# Designing a minibinder against an actinomycete acyltransferase

A tyrosine stands among the leucines of a helical stretch near the N-terminus of the target, an acyltransferase from Actinomycetes. The binder has 65 residues and three helices. All structures and binding effects here come from modeling and await experimental testing.

Target: MEVEIVRFQRDASKRNLTRDLIMALASARLMPHRYRALLVSQAGVRVGEGVLFMGGIDIVGNAEVTFGRGVFVNHRCYFDAAAPITVGDNVQIGDNVRIITSTHEMGGPERRASKSLSLAVTIATGVWIGSGATVLPGLSVGQGCMIAAGSVVTRDCEDNGLYAGVPARRIREL

Starting binder: MLSREDEIYIIAGEVLEFAKRYGLSKEETIKYFLNTLRMLMGPENFTEELMKEYYEKYKDEFLNS

In silico complex, binder last:
């Protein structure tokens, strides 16, 4: 059951050792930044022209991940792709941002984290995500939004909004 | 700006660390190192002749670690 699932995933990932090496190189502190986008692409991620990743990038999971043209991803960002993650063109992502697609159904008091869920995240064109923000599973951040530093996005963000807080709220139209 | 030699040294170190972590054989480690160089530099810049040269240059470092 759980033991067999873990062993199966590890056995199935024998073909993924090259991918794991590539992502380790892409993330490495000393790796020159100009190589990171190529390495991320070789690990099976769709990477548009002019994308720049800083160090400490961590992309996990087997679902499709796409970065549009001109995206910038600052240091130590985490992308959990249990379900697809799509990042549109010209998105700017601050350091230590987390994009999460894994969650659980709410269970009873004996096990709150019950059935596993994987829900896709979309970050539309032109979005700016501030340092340390988190985007939770299944959400869309609309075109041109600015997500303030440290915010936790818990609901879809309509286009062209400034969102801030925990939980994030629309502060104003931009 | 790092020299090409410095970049290759960094790449070699990362490959060795990966090899230790995942239990790669020494031969697998050399293959991953050379393939990584070819991928990053391109086949026109990291030719088969250079791959052979680098294999000889680094084989003892990987095989004796």
């Amino acid at each position: 059951m759980e033991v067999e699932i873990v062993r199966f995933q590890r056995d199935a990932s024998k073909r993924n050792l090259t991918r794991d090496l590539i992502m380790a190189l892409a993330s490495a502190r000393l790796m020159p930044h100009r190589y990171r986008a190529l390495l991320v692409s070789q690990a099976g991620v769709r990477v548009g022209e002019g994308v720049l990743f800083m160090g400490g990038i961590d992309i996990v999971g087997n679902a499709e991940v796409t970065f549009g043209r001109g995206v910038f991803v600052n240091h130590r960002c985490y992308f959990d792709a249990a379900a697809p993650i799509t990042v549109g063109d010209n998105v700017q992502i601050g350091d230590n941002v987390r994009i999460i697609t894994s969650t659980h159904e709410m269970g009873g008091p004996e096990r709150r984290a019950s059935k596993s869920l994987s829900l896709a995240v979309t970050i539309a064109t032109g979005v700016w995500i501030g340092s340390g923000a988190t985007v939770l599973p299944g959400l869309s951040v609309g075109q041109g939004c600015m997500i303030a530093a440290g915010s936790v996005v818990t609901r879809d963000c309509e286009d062209n909004g400034l969102y801030a807080g925990v939980p994030a709220r629309r502060i104003r139209e931009l | 700006m790092l020299s090409r030699e410095d970049e290759i040294y960094i790449i070699a170190g990362e490959v060795l660390e990966f090899a230790k972590r995942y239990g790669l054989s020494k031969e697998e480690t050399i293959k991953y190192f050379l393939n990584t160089l070819r991928m990053l530099m391109g086949p026109e810049n990291f030719t088969e002749e250079l791959m052979k040269e680098y294999y000889e240059k680094y084989k003892d470092e990987f095989l004796n670690s």

Each candidate is built from, and compared with, the best design so far, called the reference.

## V15A and Y32H

The starting design has no reliable pose, so contacts for V15 (helix 1) and Y32 (helix 2) are unknown. With both made smaller, predicted binding is weaker. The pose remains uncertain and offers no explanation.

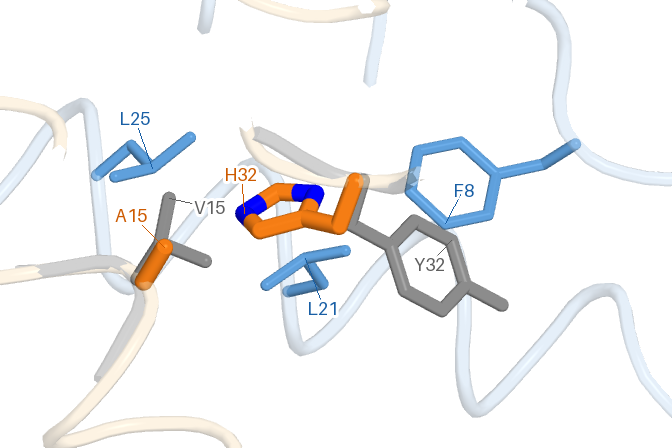
V15A and Y32H near target F8, L21 and L25, with the old binder overlaid on the new pose (old side chains gray, new orange, target blue). In every panel, a dashed line is a polar contact in that particular model; the text counts only contacts that most of the models share.

## Y32R and L40S

These substitutions make helix 2 more polar at two positions with unknown contacts. The computed effect on binding is negative. No dependable pose emerges, though losing hydrophobic surface may contribute.

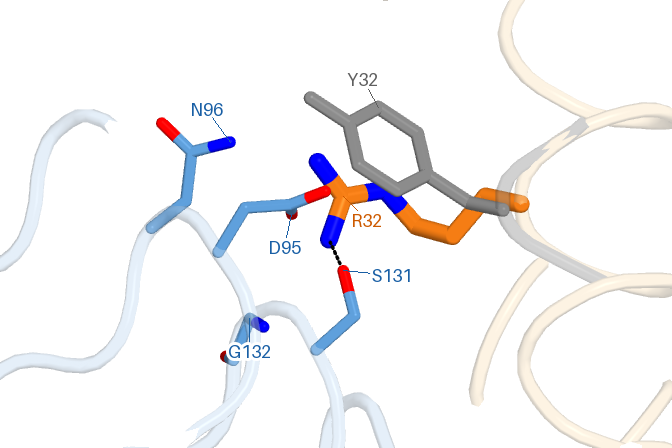
Y32R near target D95, N96, S131 and G132, with the old binder overlaid on the new pose.

## E7Y and E14Q

Two helix 1 glutamates, their partners still unknown, lose their charge. Predicted affinity decreases, again without a pose firm enough to explain it.

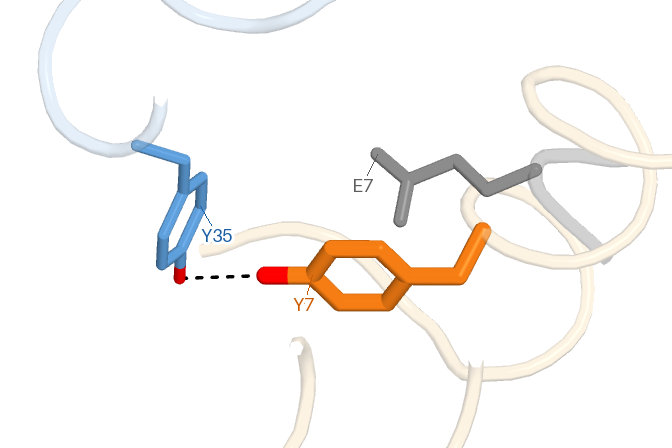
E7Y near target Y35, with the old binder overlaid on the new pose.

## T36I and M39L

Two helix 2 residues without established contacts become branched hydrocarbons. On modeling, the pair seems to help binding and becomes the reference. A credible pose appears, with I36 against target L25 and binder L39 against target L38 and Q42. Nonpolar side chains plausibly suit this leucine-rich surface, though neither earns the credit alone.

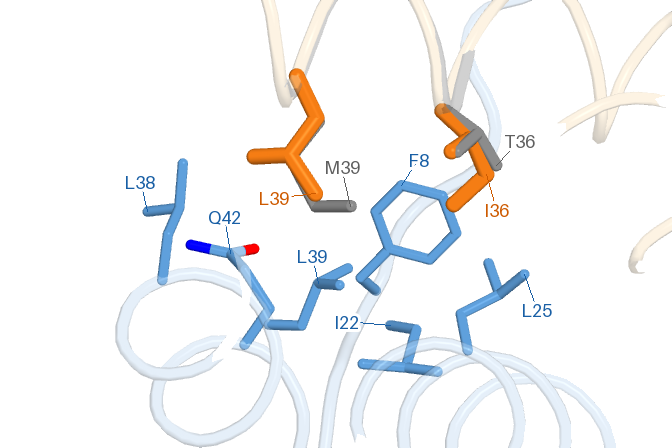
T36I and M39L near target L25, L38, L39 and Q42, with the old binder overlaid on the new pose.

## E14Q, F18G and Y55I

E14 rests on target L25 and A28, F18 on target L17, D20 and L21, and Y55 (helix 3) on target M1. Modeled binding deteriorates. Q14 keeps its partners, but G18 only grazes L21 and I55 loses steady contact. Binder Y22 and E28 gain packing, while hydrogen bonds to target T18 and E4 disappear. Glycine probably leaves a gap and loosens the helix.

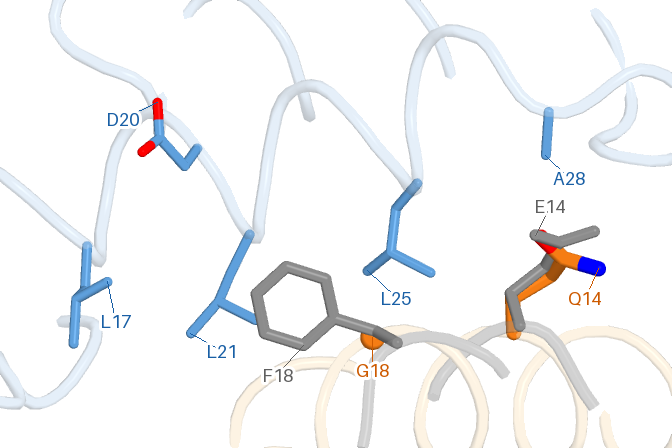
E14Q and F18G beside target L17, D20, L21, L25 and A28.

## V15I, N35S and Y55F

V15 has no steady partner, N35 (helix 2) hydrogen-bonds to the backbone of target E4 and V6, and Y55 touches target M1. Predicted binding is about as strong as in the reference, which stays. I15 reaches target L25, S35 only packs against target V6, and F55 retains M1. Added packing may offset the lost hydrogen bonds.

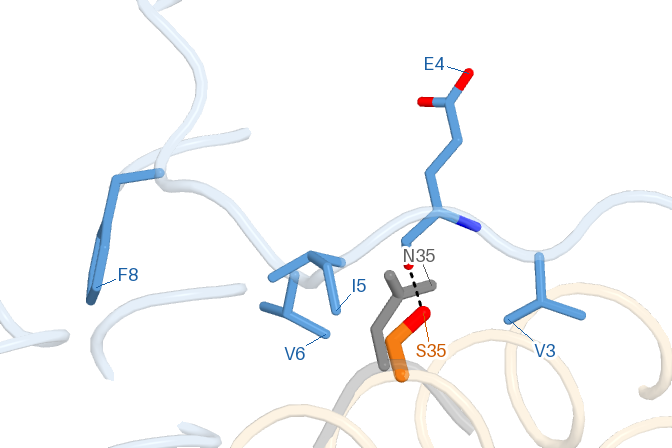
N35S beside target E4, I5 and V6.

## F18V and L40W

F18 covers target L17, D20 and L21, and binder L40 meets target Y35 and L39. The computed outcome is negative for binding, and the pose becomes unreliable. Tryptophan may be too bulky for the leucine's place, but its effect is not isolated.

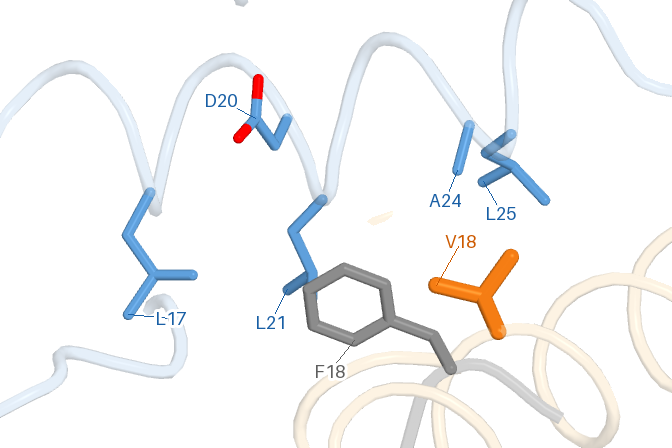
F18V beside target L17, D20 and L21.

## E7L and K31I

E7 forms a salt bridge with target R34, hydrogen-bonds to target Y35 and packs against it and P32, while K31 (helix 2) brushes target V6. Predicted affinity roughly matches the reference, which is kept. L7 retains only Y35 packing and I31 meets target V3. New contacts elsewhere, with target P32 and L21, may compensate for the missing polar bonds.

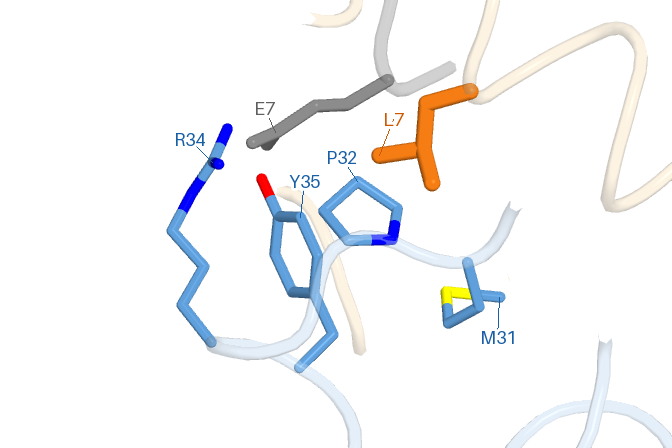
E7L beside target P32, R34 and Y35.

## L39S and Y55W

Binder L39 lies against target L38 and Q42, and Y55 against target M1. The pair seems to hurt modeled binding, and no firm pose survives. Serine is probably too small and polar to replace leucine's packing, although W55 could share the blame.

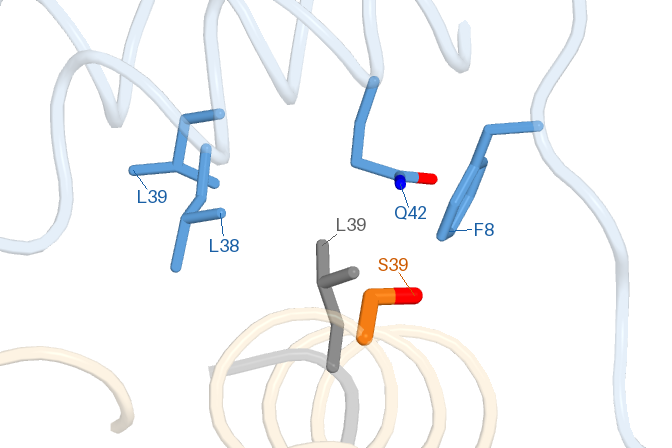
L39S beside target L38, L39 and Q42.

## I10Y, F18V and L34F

I10 (helix 1) touches target L30, F18 spans target L17, D20 and L21, and L34 (helix 2) touches target V3. Predicted binding persists essentially unchanged, and the reference stays. Y10 keeps L30, V18 meets target L21, A24 and L25, and F34 scarcely reaches V3. Binder I11 gains packing and E14 a backbone hydrogen bond, while Y32 loses target T18. Valine can thus serve at 18, which points toward L40W in the earlier pairing.

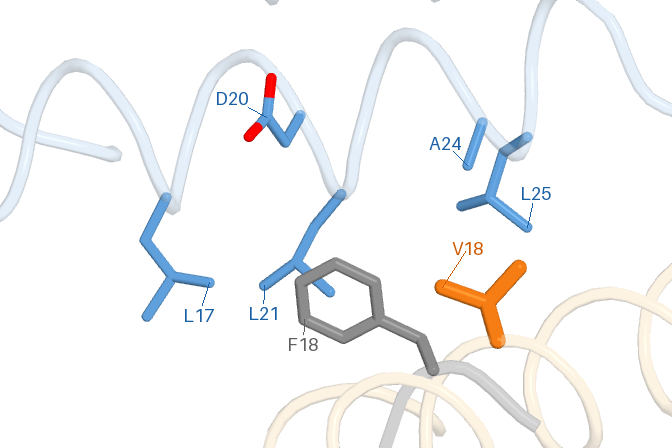
F18V beside target L21, A24 and L25.

## E14F, L39I and L40W

E14 contacts target L25 and A28, binder L39 contacts target L38 and Q42, and L40 contacts target Y35 and L39. Predicted binding is far weaker, with no trustworthy pose. All three replacements are hydrophobic, suggesting that shape matters as well as greasiness.

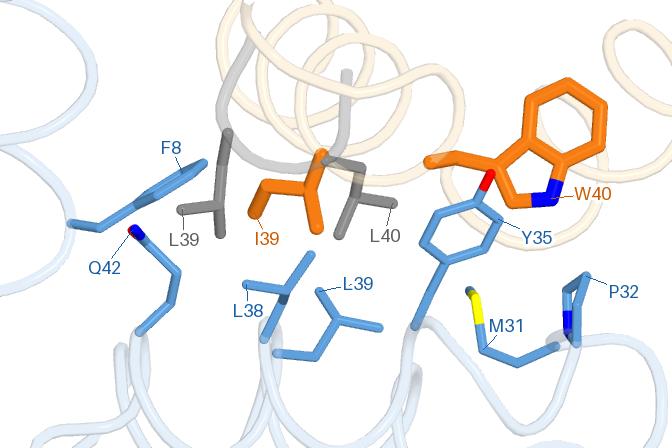
L39I and L40W beside target Y35, L38, L39 and Q42.

## E14D, L34I and Y55K

E14 leans on target L25 and A28, L34 on target V3, and Y55 on target M1. The computed effect is negative for binding, and the pose is unresolved. Aspartate's shorter reach and poorer helix-forming tendency may contribute.

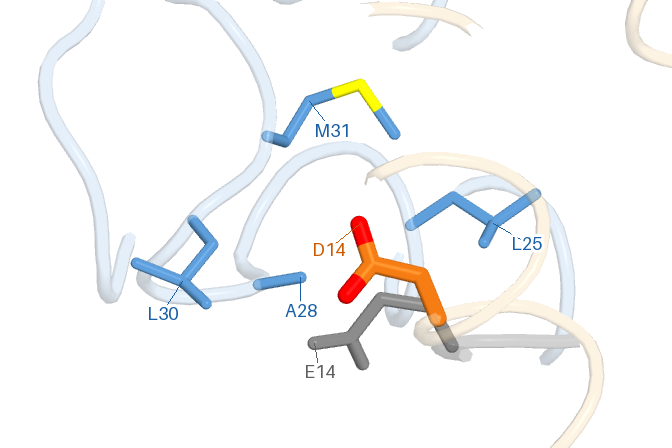
E14D beside target L25, A28 and L30.

## L2M, E14P and L34V

L2, in the binder's opening loop, skims target P32, E14 touches target L25 and A28, and L34 touches target V3. Predicted affinity decreases. The pose shifts: M2 engages target P32 and Y35, P14 keeps only L25, and V34 loses steady contact. Binder I10 and I36 gain packing, but E7, F18 and N35 each lose an interaction. Proline may distort helix 1.

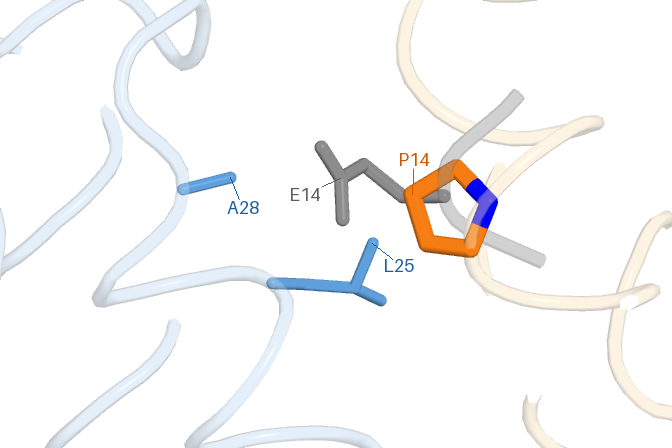
E14P beside target L25 and A28.

## F18Y, L39A and E56Y

F18 sits on target L17, D20 and L21, binder L39 sits on target L38 and Q42, and E56 (helix 3) has no steady partner. The set seems to hurt modeled binding badly, leaving no credible pose. Alanine could leave a cavity, and tyrosine at 18 could push a hydroxyl against leucines.

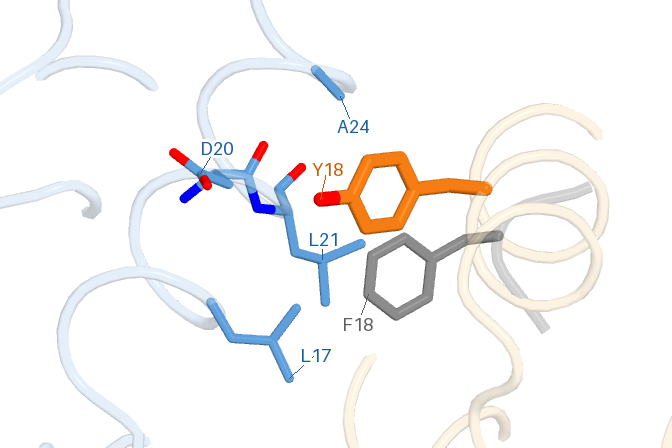
F18Y beside target L17, D20 and L21.

## I11Y and Y55I

I11 (helix 1) lightly touches target M31, and Y55 meets target M1. Predicted binding deteriorates sharply, and the pose is no longer dependable. A ring at 11 may crowd the interface, although Y55I also appears in an earlier unfavorable candidate.

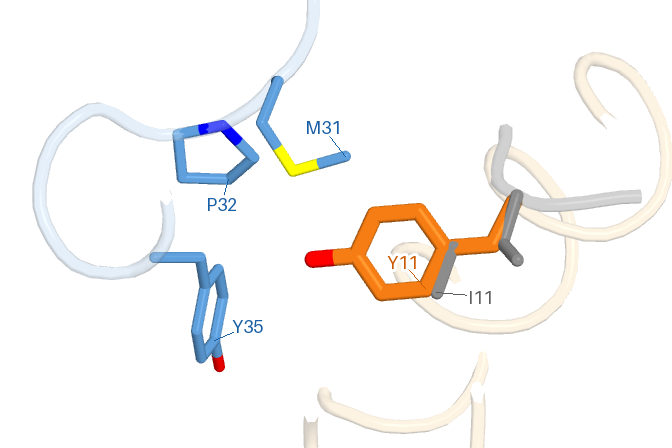
I11Y beside target M31, P32 and Y35.

## V15I, F33M and N35S

V15 and F33 (helix 2) lack steady target contacts, while N35 bonds to the backbone of target E4 and V6. Predicted binding is far stronger, and this candidate becomes the reference. I15 reaches target L25, and S35 packs against target I5 and V6 while bonding to the V6 backbone. Binder I11 and I36 gain target M31 and L21 respectively, and M51 loses target V3.

V15I and N35S were neutral alongside Y55F, so the difference lies in adding F33M, keeping Y55, or both. M33 has no steady target contact and might act through the binder's own packing.

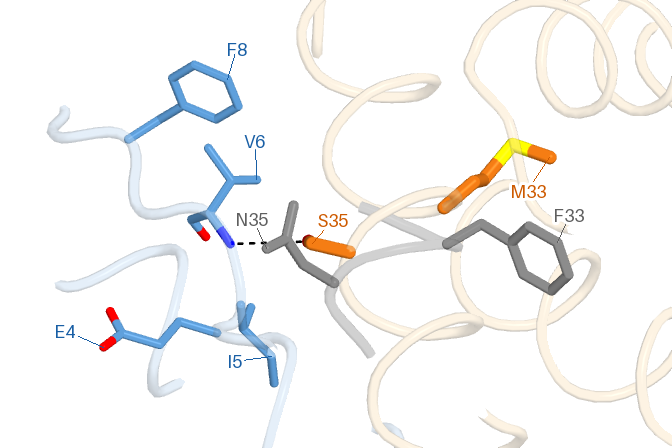
N35S and F33M with target E4, I5, V6 and F8.

## E44D and N45P

Both residues occupy the loop after helix 2, without steady target contacts. The computed effect on binding is strongly negative, so the reference stays. Neither replacement engages the target, yet I11 loses target M31 and I36 loses target L21. An altered loop may reposition the helices.

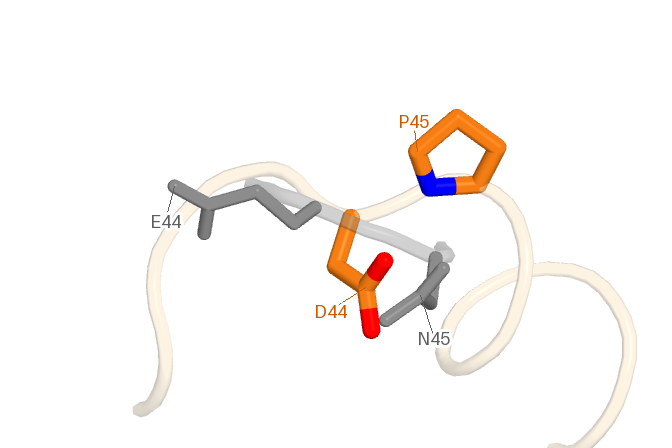
E44D and N45P, with the old binder overlaid on the new pose and no target residue close enough to draw.

## R4K, E17K and I30L

Binder R4 and E17 (helix 1) and I30 (helix 2) make no steady target contacts. Predicted affinity increases, and all three substitutions are kept. The only added contact is binder K31 against target V6, which hardly explains the gain.

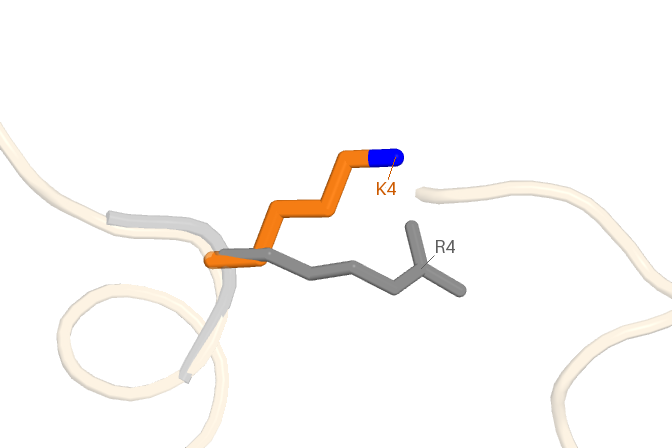
R4K, with no target residue close enough to draw.

## What the target asks of a binder

The best design carries R4K, V15I, E17K, I30L, F33M, N35S, T36I and M39L. It has a confidently modeled interface and far better predicted binding than the start.

Final binder: MLSKEDEIYIIAGEILKFAKRYGLSKEETLKYMLSILRLLMGPENFTEELMKEYYEKYKDEFLNS

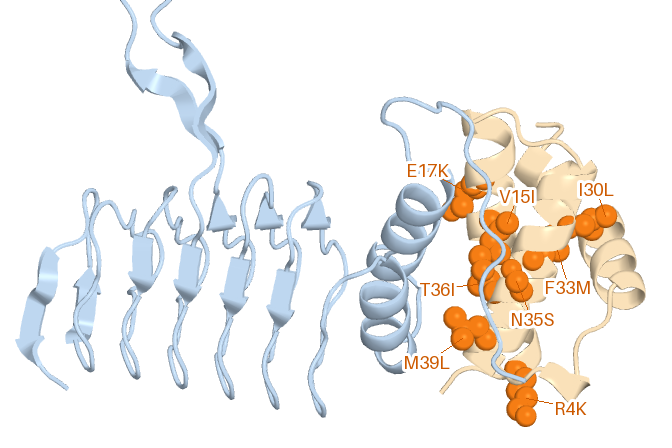
The final complex, with the target pale blue, the binder pale orange and substituted side chains as orange spheres.

The predictions favor a hydrophobic face spanning helices 1 and 2. Binder I15 and I36 meet target L25, F18 covers target L17 and L21, and I10 and I11 meet target L30 and M31. Leucines at binder 39 and 40 suit the patch around target Y35, L38 and L39. Position 18 appears to need a nonpolar side chain, with valine tolerated in one combination.

Polar interactions border this core. Binder Y32 hydrogen-bonds to target T18, a small S35 bonds to the target V6 backbone, and E28 pairs with target R10. Binder E7 engages target R34 and Y35, though leucine is tolerated there alongside K31I. Glutamate remains the favored choice at 14, packing against target L25 and A28.

The predictions discourage glycine or proline in helix 1, small residues at 39, large rings at 11 or 40, and the paired loop changes at 44 and 45. Each warning rests on combined substitutions, so individual contributions remain uncertain.